Q: What is the target, and where does the binder sit?

A: It is a DinB-like domain-containing protein from Bacillaceae. The site combines histidines and hydrophobic residues on helices with neighboring strands and loops. All structures and binding effects here are computed predictions rather than laboratory measurements.

Q: Here is the target sequence: MAEAIFEQLRFTRAYTLRALSSISKEVVDVIPAGFNNNIRWNAGHVLGAYEQLLYTNTGETGQLSKDFIDFFKGGTKPSDWQEEPPAYEEIITLLEQQVEQVISTYEGRLDEVIPKEMKLGSFEIKTVRDMISFNIFHEGLHTGLINGLKRSLGK

And the starting binder, our first working design: MKIFEGFTKEEKEILKTFLFVLGDQGGAVNEENMSEEDQELFREVKSLIKSGKMSMEDMEDLAFLILEGYSPEEILKYLKQFR

Computed backbone of the complex, before any changes:
């Protein structure tokens, strides 16, 4: 049977990709007043979070190099970048591919317990299902930020 | 790990939640790399956690303010209610 959480993941990523597809390349690197980041950073951050939170904690090897992830991980921001970040088109291509890779990797494993105890706020992350659920919420949060950035830039 | 020195397991979870939210918004998560305003906020949050005045529920409310874009100064004013 199809798992509802995988359908949520597909829906969430489709929404993210739609938000990103209407943006001109000239604006993805702009940091508007009131923001600490830009559209490229948020896209990369969503992509990297699935690898940092889900793959790493289940012993899986992701598709992203450490250098790629380090541009976008929590605690970074575009104003601190010392080198050219990954291309926006590359981030989009990887976002398009990632959902089916996640589903293929974790189908049948949703109830697998994550060995390292994890808690975020009152949310306990005990299983693969819990971690995917958190990543769906987190992606939605950053898609909201992307939409906010677009509005700030007159998009 | 030095930033967690002297905290119980439960206190560490509260502090980790704060650092996660701060970093997710592009703030530094190492004290030495924080802006002066973020350092003041970080020290106040640590103090409230250590003194037992900030629960995980309180931290979640604080997290929402950070996610809504309130400045460190506005958040520090909000935190005065816990003293």
């Amino acid at each position: 049977m199809a798992e509802a959480i995988f359908e949520q993941l597909r829906f969430t990523r489709a929404y993210t990709l739609r938000a990103l597809s209407s943006i001109s390349k000239e604006v993805v690197d702009v940091i508007p007043a009131g923001f600490n980041n830009n559209i490229r950073w948020n896209a990369g951050h969503v992509l990297g979070a699935y690898e940092q939170l889900l793959y790493t904690n289940t012993g899986e090897t992701g598709q992203l190099s450490k250098d790629f992830i380090d541009f976008f991980k929590g605690g970074t921001k575009p104003s601190d970048w010392q080198e050219e970040p990954p291309a926006y088109e590359e981030i989009i291509t990887l976002l398009e591919q990632q959902v089916e890779q996640v589903i293929s990797t974790y189908e049948g494993r949703l109830d697998e317990v994550i060995p390292k105890e994890m808690k975020l706020g009152s949310f306990e992350i005990k299983t693969v299902r819990d971690m995917i659920s958190f990543n769906i919420f987190h992606e939605g949060l950053h898609t909201g930020l992307i939409n906010g950035l677009k509005r700030s830039l007159g998009k | 790990m030095k930033i967690f020195e002297g905290f119980t397991k439960e206190e560490k979870e509260i502090l980790k939640t704060f650092l996660f939210v701060l970093g997710d918004q592009g703030g530094a998560v190492n004290e030495e790399n924080m802006s002066e305003e973020d350092q003041e906020l970080f020290r106040e949050v640590k103090s409230l956690i250590k003194s037992g005045k900030m629960s995980m529920e309180d931290m979640e409310d604080l997290a929402f303010l950070i996610l809504e874009g309130y400045s460190p100064e506005e958040i520090l004013k909000y935190l005065k209610q816990f003293r």

The first step swaps K9L, E13K, G26R and G27S into the binder. The old residues only graze target E117, K119 and the G75–K77 loop. Do these swaps reduce predicted affinity?

A: Yes, and no reliable pose emerges. The glycines may allow a loop shape that other residues resist, but no swap is isolated. The working design stays.

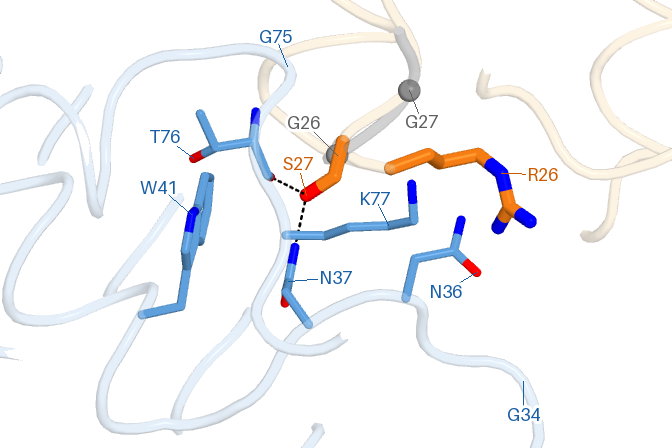
G27S and G26R near target N36 and G75–K77, with old side chains gray, new ones orange and target residues blue, as in all close-ups. Here and below, any dashes link polar atoms that lie close in one sampled model; the text follows the consensus of the predictions, so the two can differ.

Q: Next come F20Y, D24A, Q25R and E60K. Binder F20 rests on target L120 and F134, D24 hydrogen-bonds to target H45, H138 and H142, Q25 skims target N36, N37 and L145, and E60 bonds to target S122. Should this set be avoided?

A: Yes, predicted binding drops, and the placement is uncertain. Alanine and lysine cannot accept hydrogen bonds as the acidic side chains do, which may contribute.

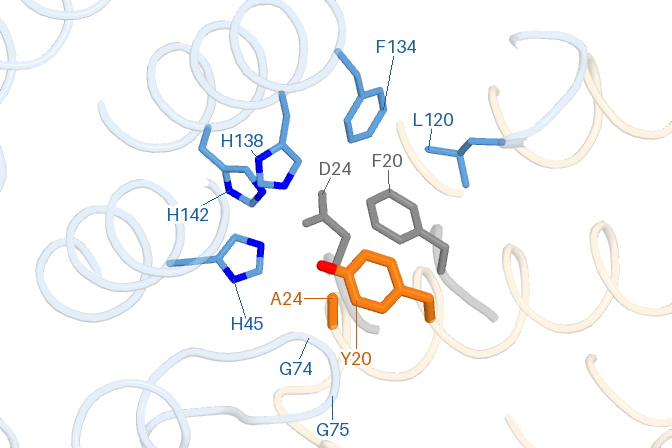
D24A and F20Y overlaid on the earlier pose, near target H45, L120, F134, H138 and H142.

Q: What happens to binding with F7L, G27N, N33D and M56H? Binder G27 brushes target G75, M56 lies against target G121, and the others make no lasting contact.

A: It is predicted to improve, and all four carry forward. N27 hydrogen-bonds to target N36, while H56 packs against target K119 and G121 and bonds to the latter's backbone. These polar groups seem to suit the exposed loops, though neither gets sole credit.

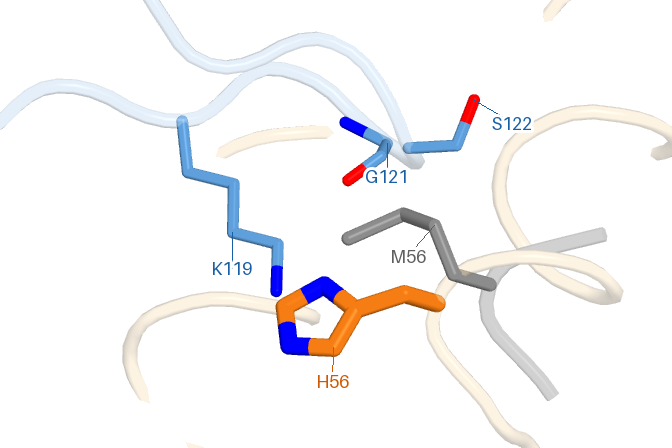
M56H beside target K119, G121 and S122.

Q: Binder L67 now hardly reaches target L141. Does L67W reduce predicted affinity?

A: No, it raises it, and the swap is kept. W67 packs against target F137 and L141, so its broad ring probably covers hydrophobic surface that leucine cannot. Binder T17 also shifts its hydrogen bond from the backbone of target G121 to that of K119.

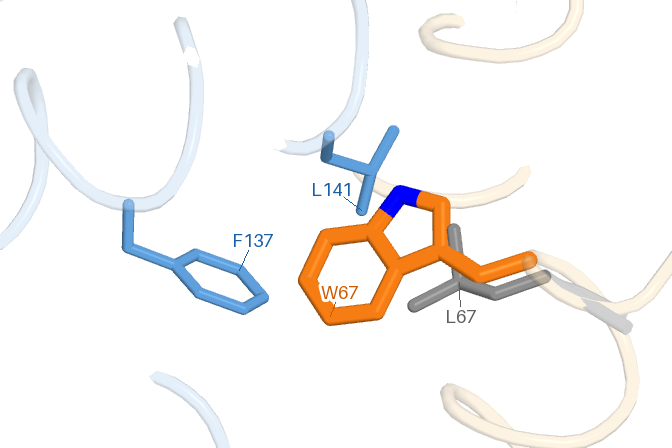
L67W beside target F137 and L141.

Q: Should D24N be avoided, given the aspartate's bonds to target H45, H138 and H142?

A: Yes, predicted binding drops sharply, with no trustworthy pose. Asparagine is nearly the same size, but it is neutral and replaces an accepting oxygen with a donor. The histidine cluster seems to need the carboxylate itself.

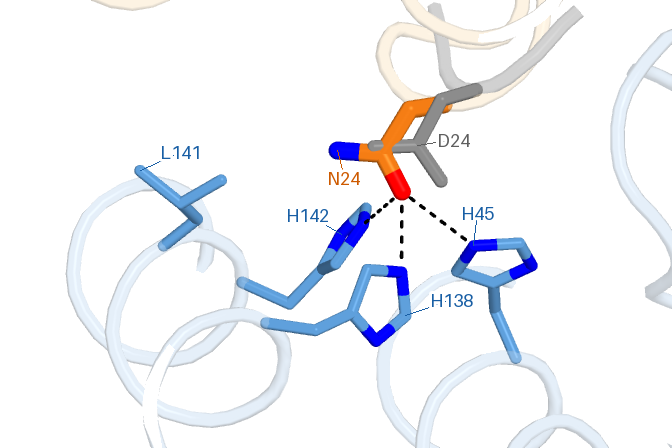
D24N among target H45, H138, L141 and H142.

Q: What happens with D24Y, at that same histidine-bound position?

A: Predicted binding deteriorates greatly, again without a settled pose. Tyrosine also lacks the charge, and its ring may be too bulky.

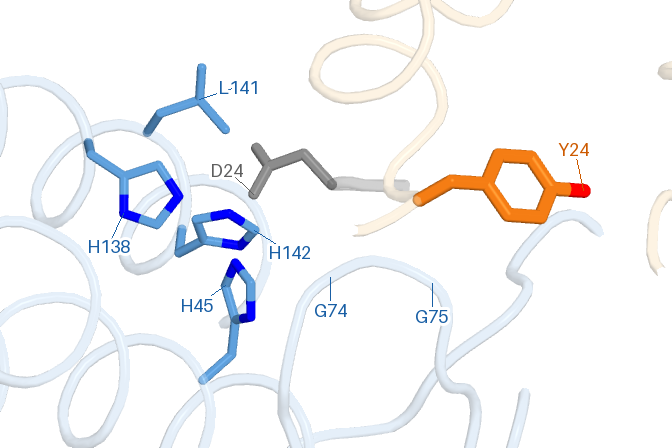
D24Y overlaid on the earlier pose, near target H45, H138 and H142.

Q: Do E13A, F20W, Q25M and A28I reduce affinity? Binder F20 sits against target L53, L120 and F134, while the others graze target K119, N36, N37 and G75.

A: Yes, the predicted loss is large. Yet W20 adds contact with target H138, and M25 packs on target L145 and bonds through its backbone to target N37. The contacts don't explain the loss, though tryptophan might crowd a histidine that binder D24 uses.

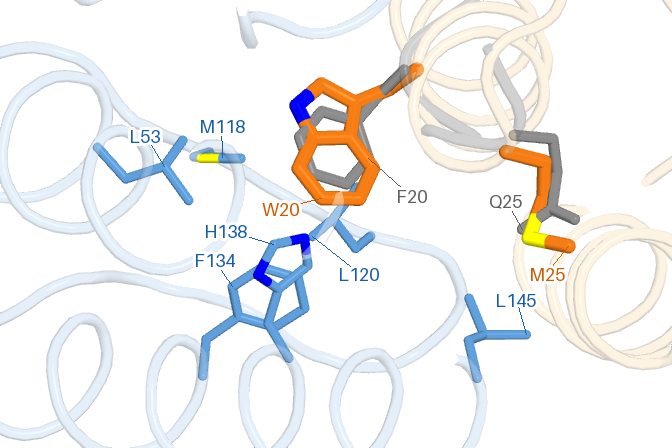
F20W and Q25M near target L53, L120, F134, H138 and L145.

Q: Should V21A, Q25M, Q39L and A63M be avoided? Of the old residues, only binder Q25 meets the target, lightly, at N36 and N37.

A: No, they boost predicted binding and join the working design. M25 again engages target N37 and L145, and M63 reaches target L120. The flexible methionines plausibly extend the hydrophobic contact. This also suggests that Q25M is not the main trouble in the previous step.

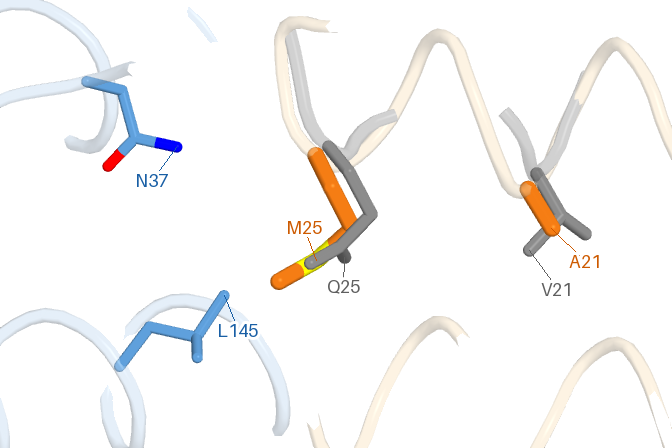
Q25M and V21A with target N37 and L145.

Q: What happens with I3E, E57K, L62V and K80E? Binder E57 skims target S122, and the rest have no regular contact.

A: Binding is expected to improve, so all are kept. The contacts don't say why: K57 still only skims target S122, and binder T17 loses its bond to target K119.

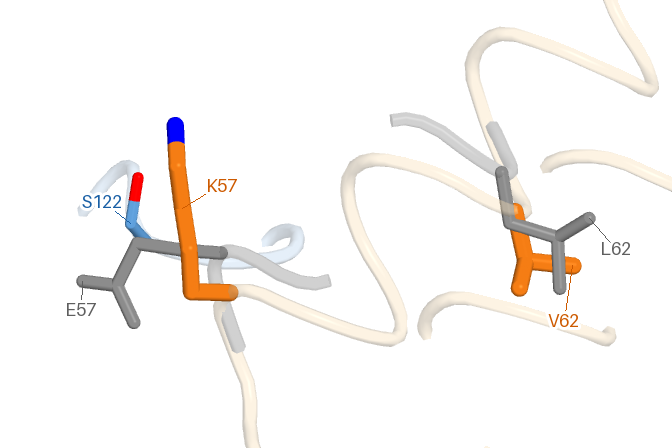
E57K and L62V, with target S122.

Q: Do L7F, N27L, H56K and W67L reduce affinity? Binder L7 makes no contact, N27 bonds to target N36, H56 engages target K119 and G121, and W67 covers target F137 and L141.

A: Yes, steeply in the prediction. L27 and K56 lose the hydrogen bonds, K56 puts positive charge near target K119, and L67 misses target F137. Binder M63 also leaves target L120. Together these losses seem to outweigh a new salt bridge between binder E13 and target K119.

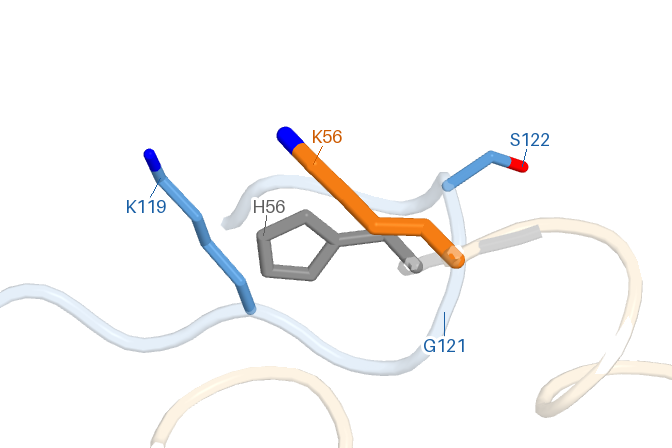
H56K beside target K119, G121 and S122.

Q: Should T17L, G26Y, A28S and E60S be avoided? Binder T17 touches target L120 and bonds to the G121 backbone, E60 bonds to target S122, and G26 and A28 brush the target's loops.

A: Yes, modelled binding falls a long way. L17 keeps the packing but has no hydroxyl for the bond, and S60 seems too short to reach target S122. Binder F20 also slips off target L120, suggesting a looser hold on this stretch.

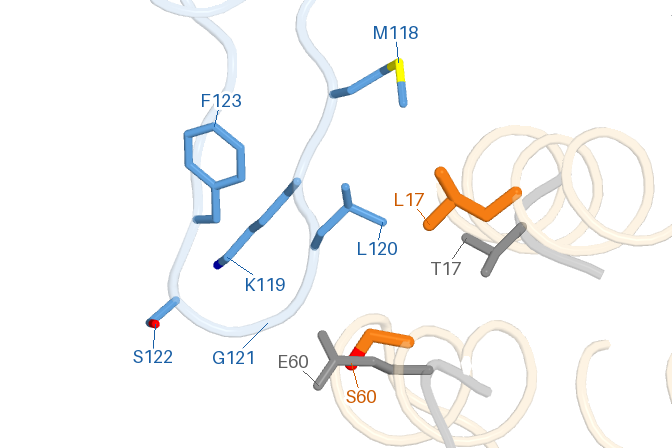
T17L and E60S along target M118–F123.

Q: What happens with N27Q, D38E, H56M and W67F? Binder D38 has no contact, while N27 holds target N36, H56 holds target K119 and G121, and W67 holds target F137 and L141.

A: Binding is predicted to deteriorate. Q27 and M56 lack the hydrogen bonds, F67 touches only target L141, and binder M63 loses target L120. Even similar side chains apparently miss the required reach.

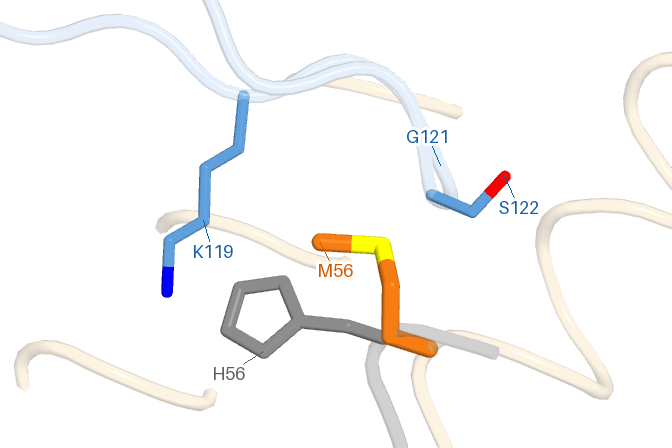
H56M beside target K119, G121 and S122.

Q: Do D24T, G26F, N27S and A28F reduce affinity? Binder D24 bonds to the target histidines and N27 to target N36, while G26 and A28 make glancing loop contacts.

A: Yes, the computed drop is large. T24 retains only target H142, S27 loses target N36, and neither phenylalanine finds a partner. Binder G23 loses its backbone bond to target G75 and M25 loses its contacts, so the whole segment seems displaced.

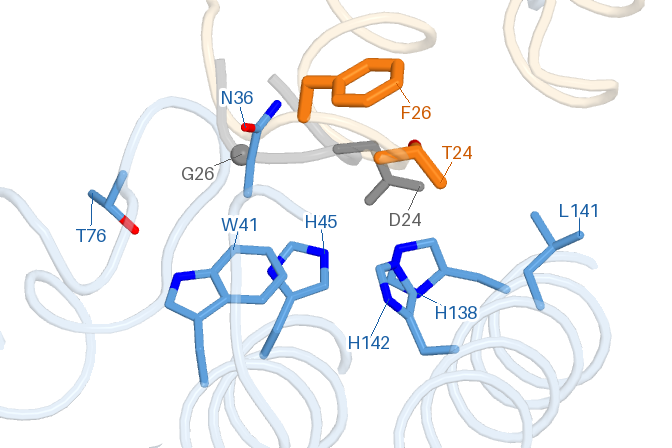
D24T and G26F near target N36, H45, T76, H138 and H142.

Q: Should M54L be avoided? Binder M54 lies in a loop with no lasting target contact.

A: Not necessarily; it is predicted to be about neutral. L54 also stays clear of the target, which likely explains this. The working design keeps M54.

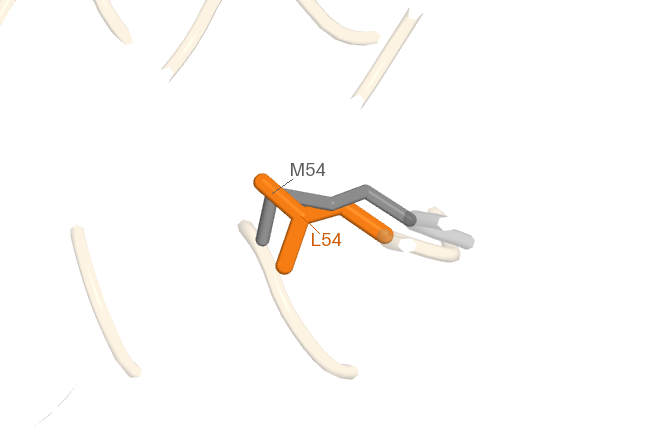
M54L, with no target residue close enough to draw.

Q: What happens with L22M, N27G, H56M and K57E? Binder L22 has no contact, N27 bonds to target N36, H56 engages target K119 and G121, and K57 skims target S122.

A: Predicted binding deteriorates. G27 and M56 give up the hydrogen bonds, binder M25 loses its bond to target N37, and M63 leaves target L120. This again suggests that N27 and H56 matter, without separating them.

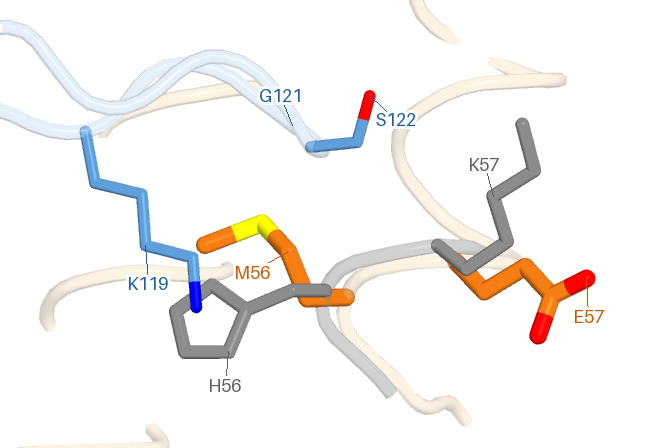
H56M and K57E near target K119, G121 and S122.

Q: Do K16E, F20L, D24Y and E60Y reduce affinity? Binder K16 sits near the like-charged target K116, F20 packs on target L120 and F134, D24 bonds to the histidines, and E60 to target S122.

A: Yes, heavily in the prediction, and no dependable pose remains. D24Y alone is very damaging, so it could mask any benefit from easing the charge repulsion.

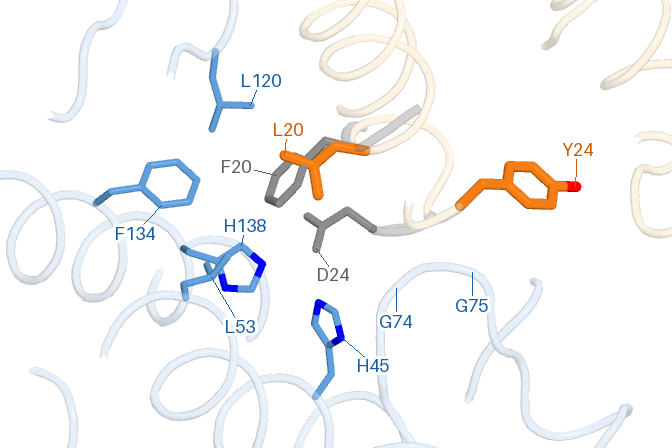
F20L and D24Y overlaid on the earlier pose, near target H45, L120, F134 and H138.

Q: Should F20I, D24G, G26N and E60G be avoided? Binder G26 grazes target N36, W41, T76 and K77, and the others hold the contacts just described.

A: Yes, predicted binding drops severely and the pose is unresolved. The glycines remove both carboxylates and may loosen their helices. Losing D24 could be enough on its own.

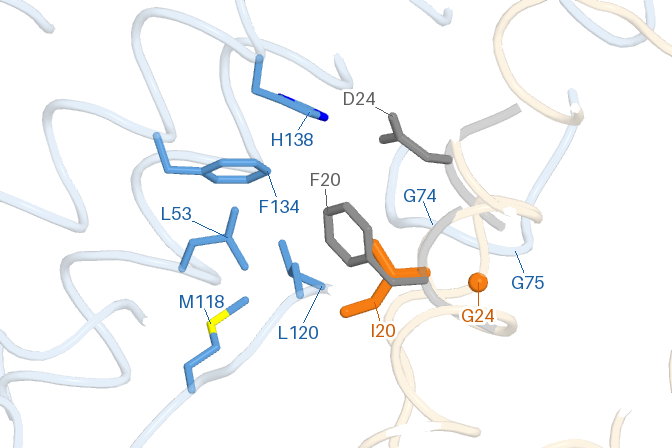
F20I and D24G overlaid on the earlier pose, near target L53, L120, F134 and H138.

Q: Which design comes out best?

A: The one reached with I3E, E57K, L62V and K80E. It also carries F7L, V21A, Q25M, G27N, N33D, Q39L, M56H, A63M and L67W. It is predicted to bind far better than the start, with a confidently modelled interface.

Its sequence is: MKEFEGLTKEEKEILKTFLFALGDMGNAVNEEDMSEEDLELFREVKSLIKSGKMSHKDMEDVMFLIWEGYSPEEILKYLEQFR

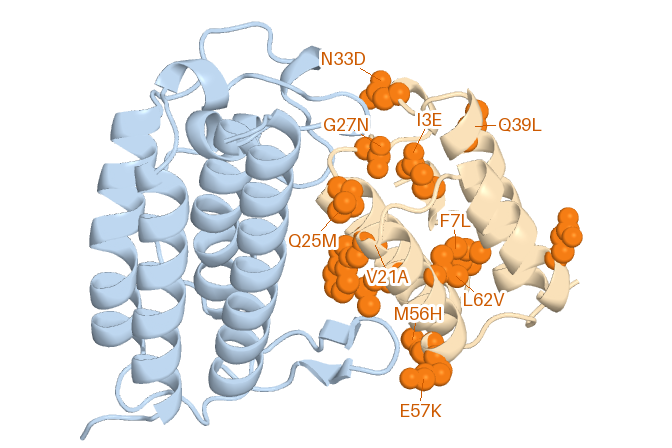
The final complex, with the target pale blue, the binder pale orange and side chains that differ from the start as orange spheres.

Q: What does this target want from a binder?

A: The predictions most clearly favor aspartate at binder position 24, facing target H45, H138 and H142, and tryptophan at 67, covering target F137 and L141. Single swaps support both.

Evidence from grouped swaps favors hydrophobic side chains nearby: F20 on target L120 and F134, M25 on L145 and M63 on L120. It also favors hydrogen-bonding partners for the target's loops, with binder T17 and H56 at G121, E60 at S122 and N27 at N36, alongside the backbone bond from binder G23 to target G75.

Above all, the predictions argue against replacing D24. More tentatively, they disfavor bulky residues at binder positions 26 and 28, lysine at 56 beside target K119, a smaller side chain at 67, and giving up those polar contacts.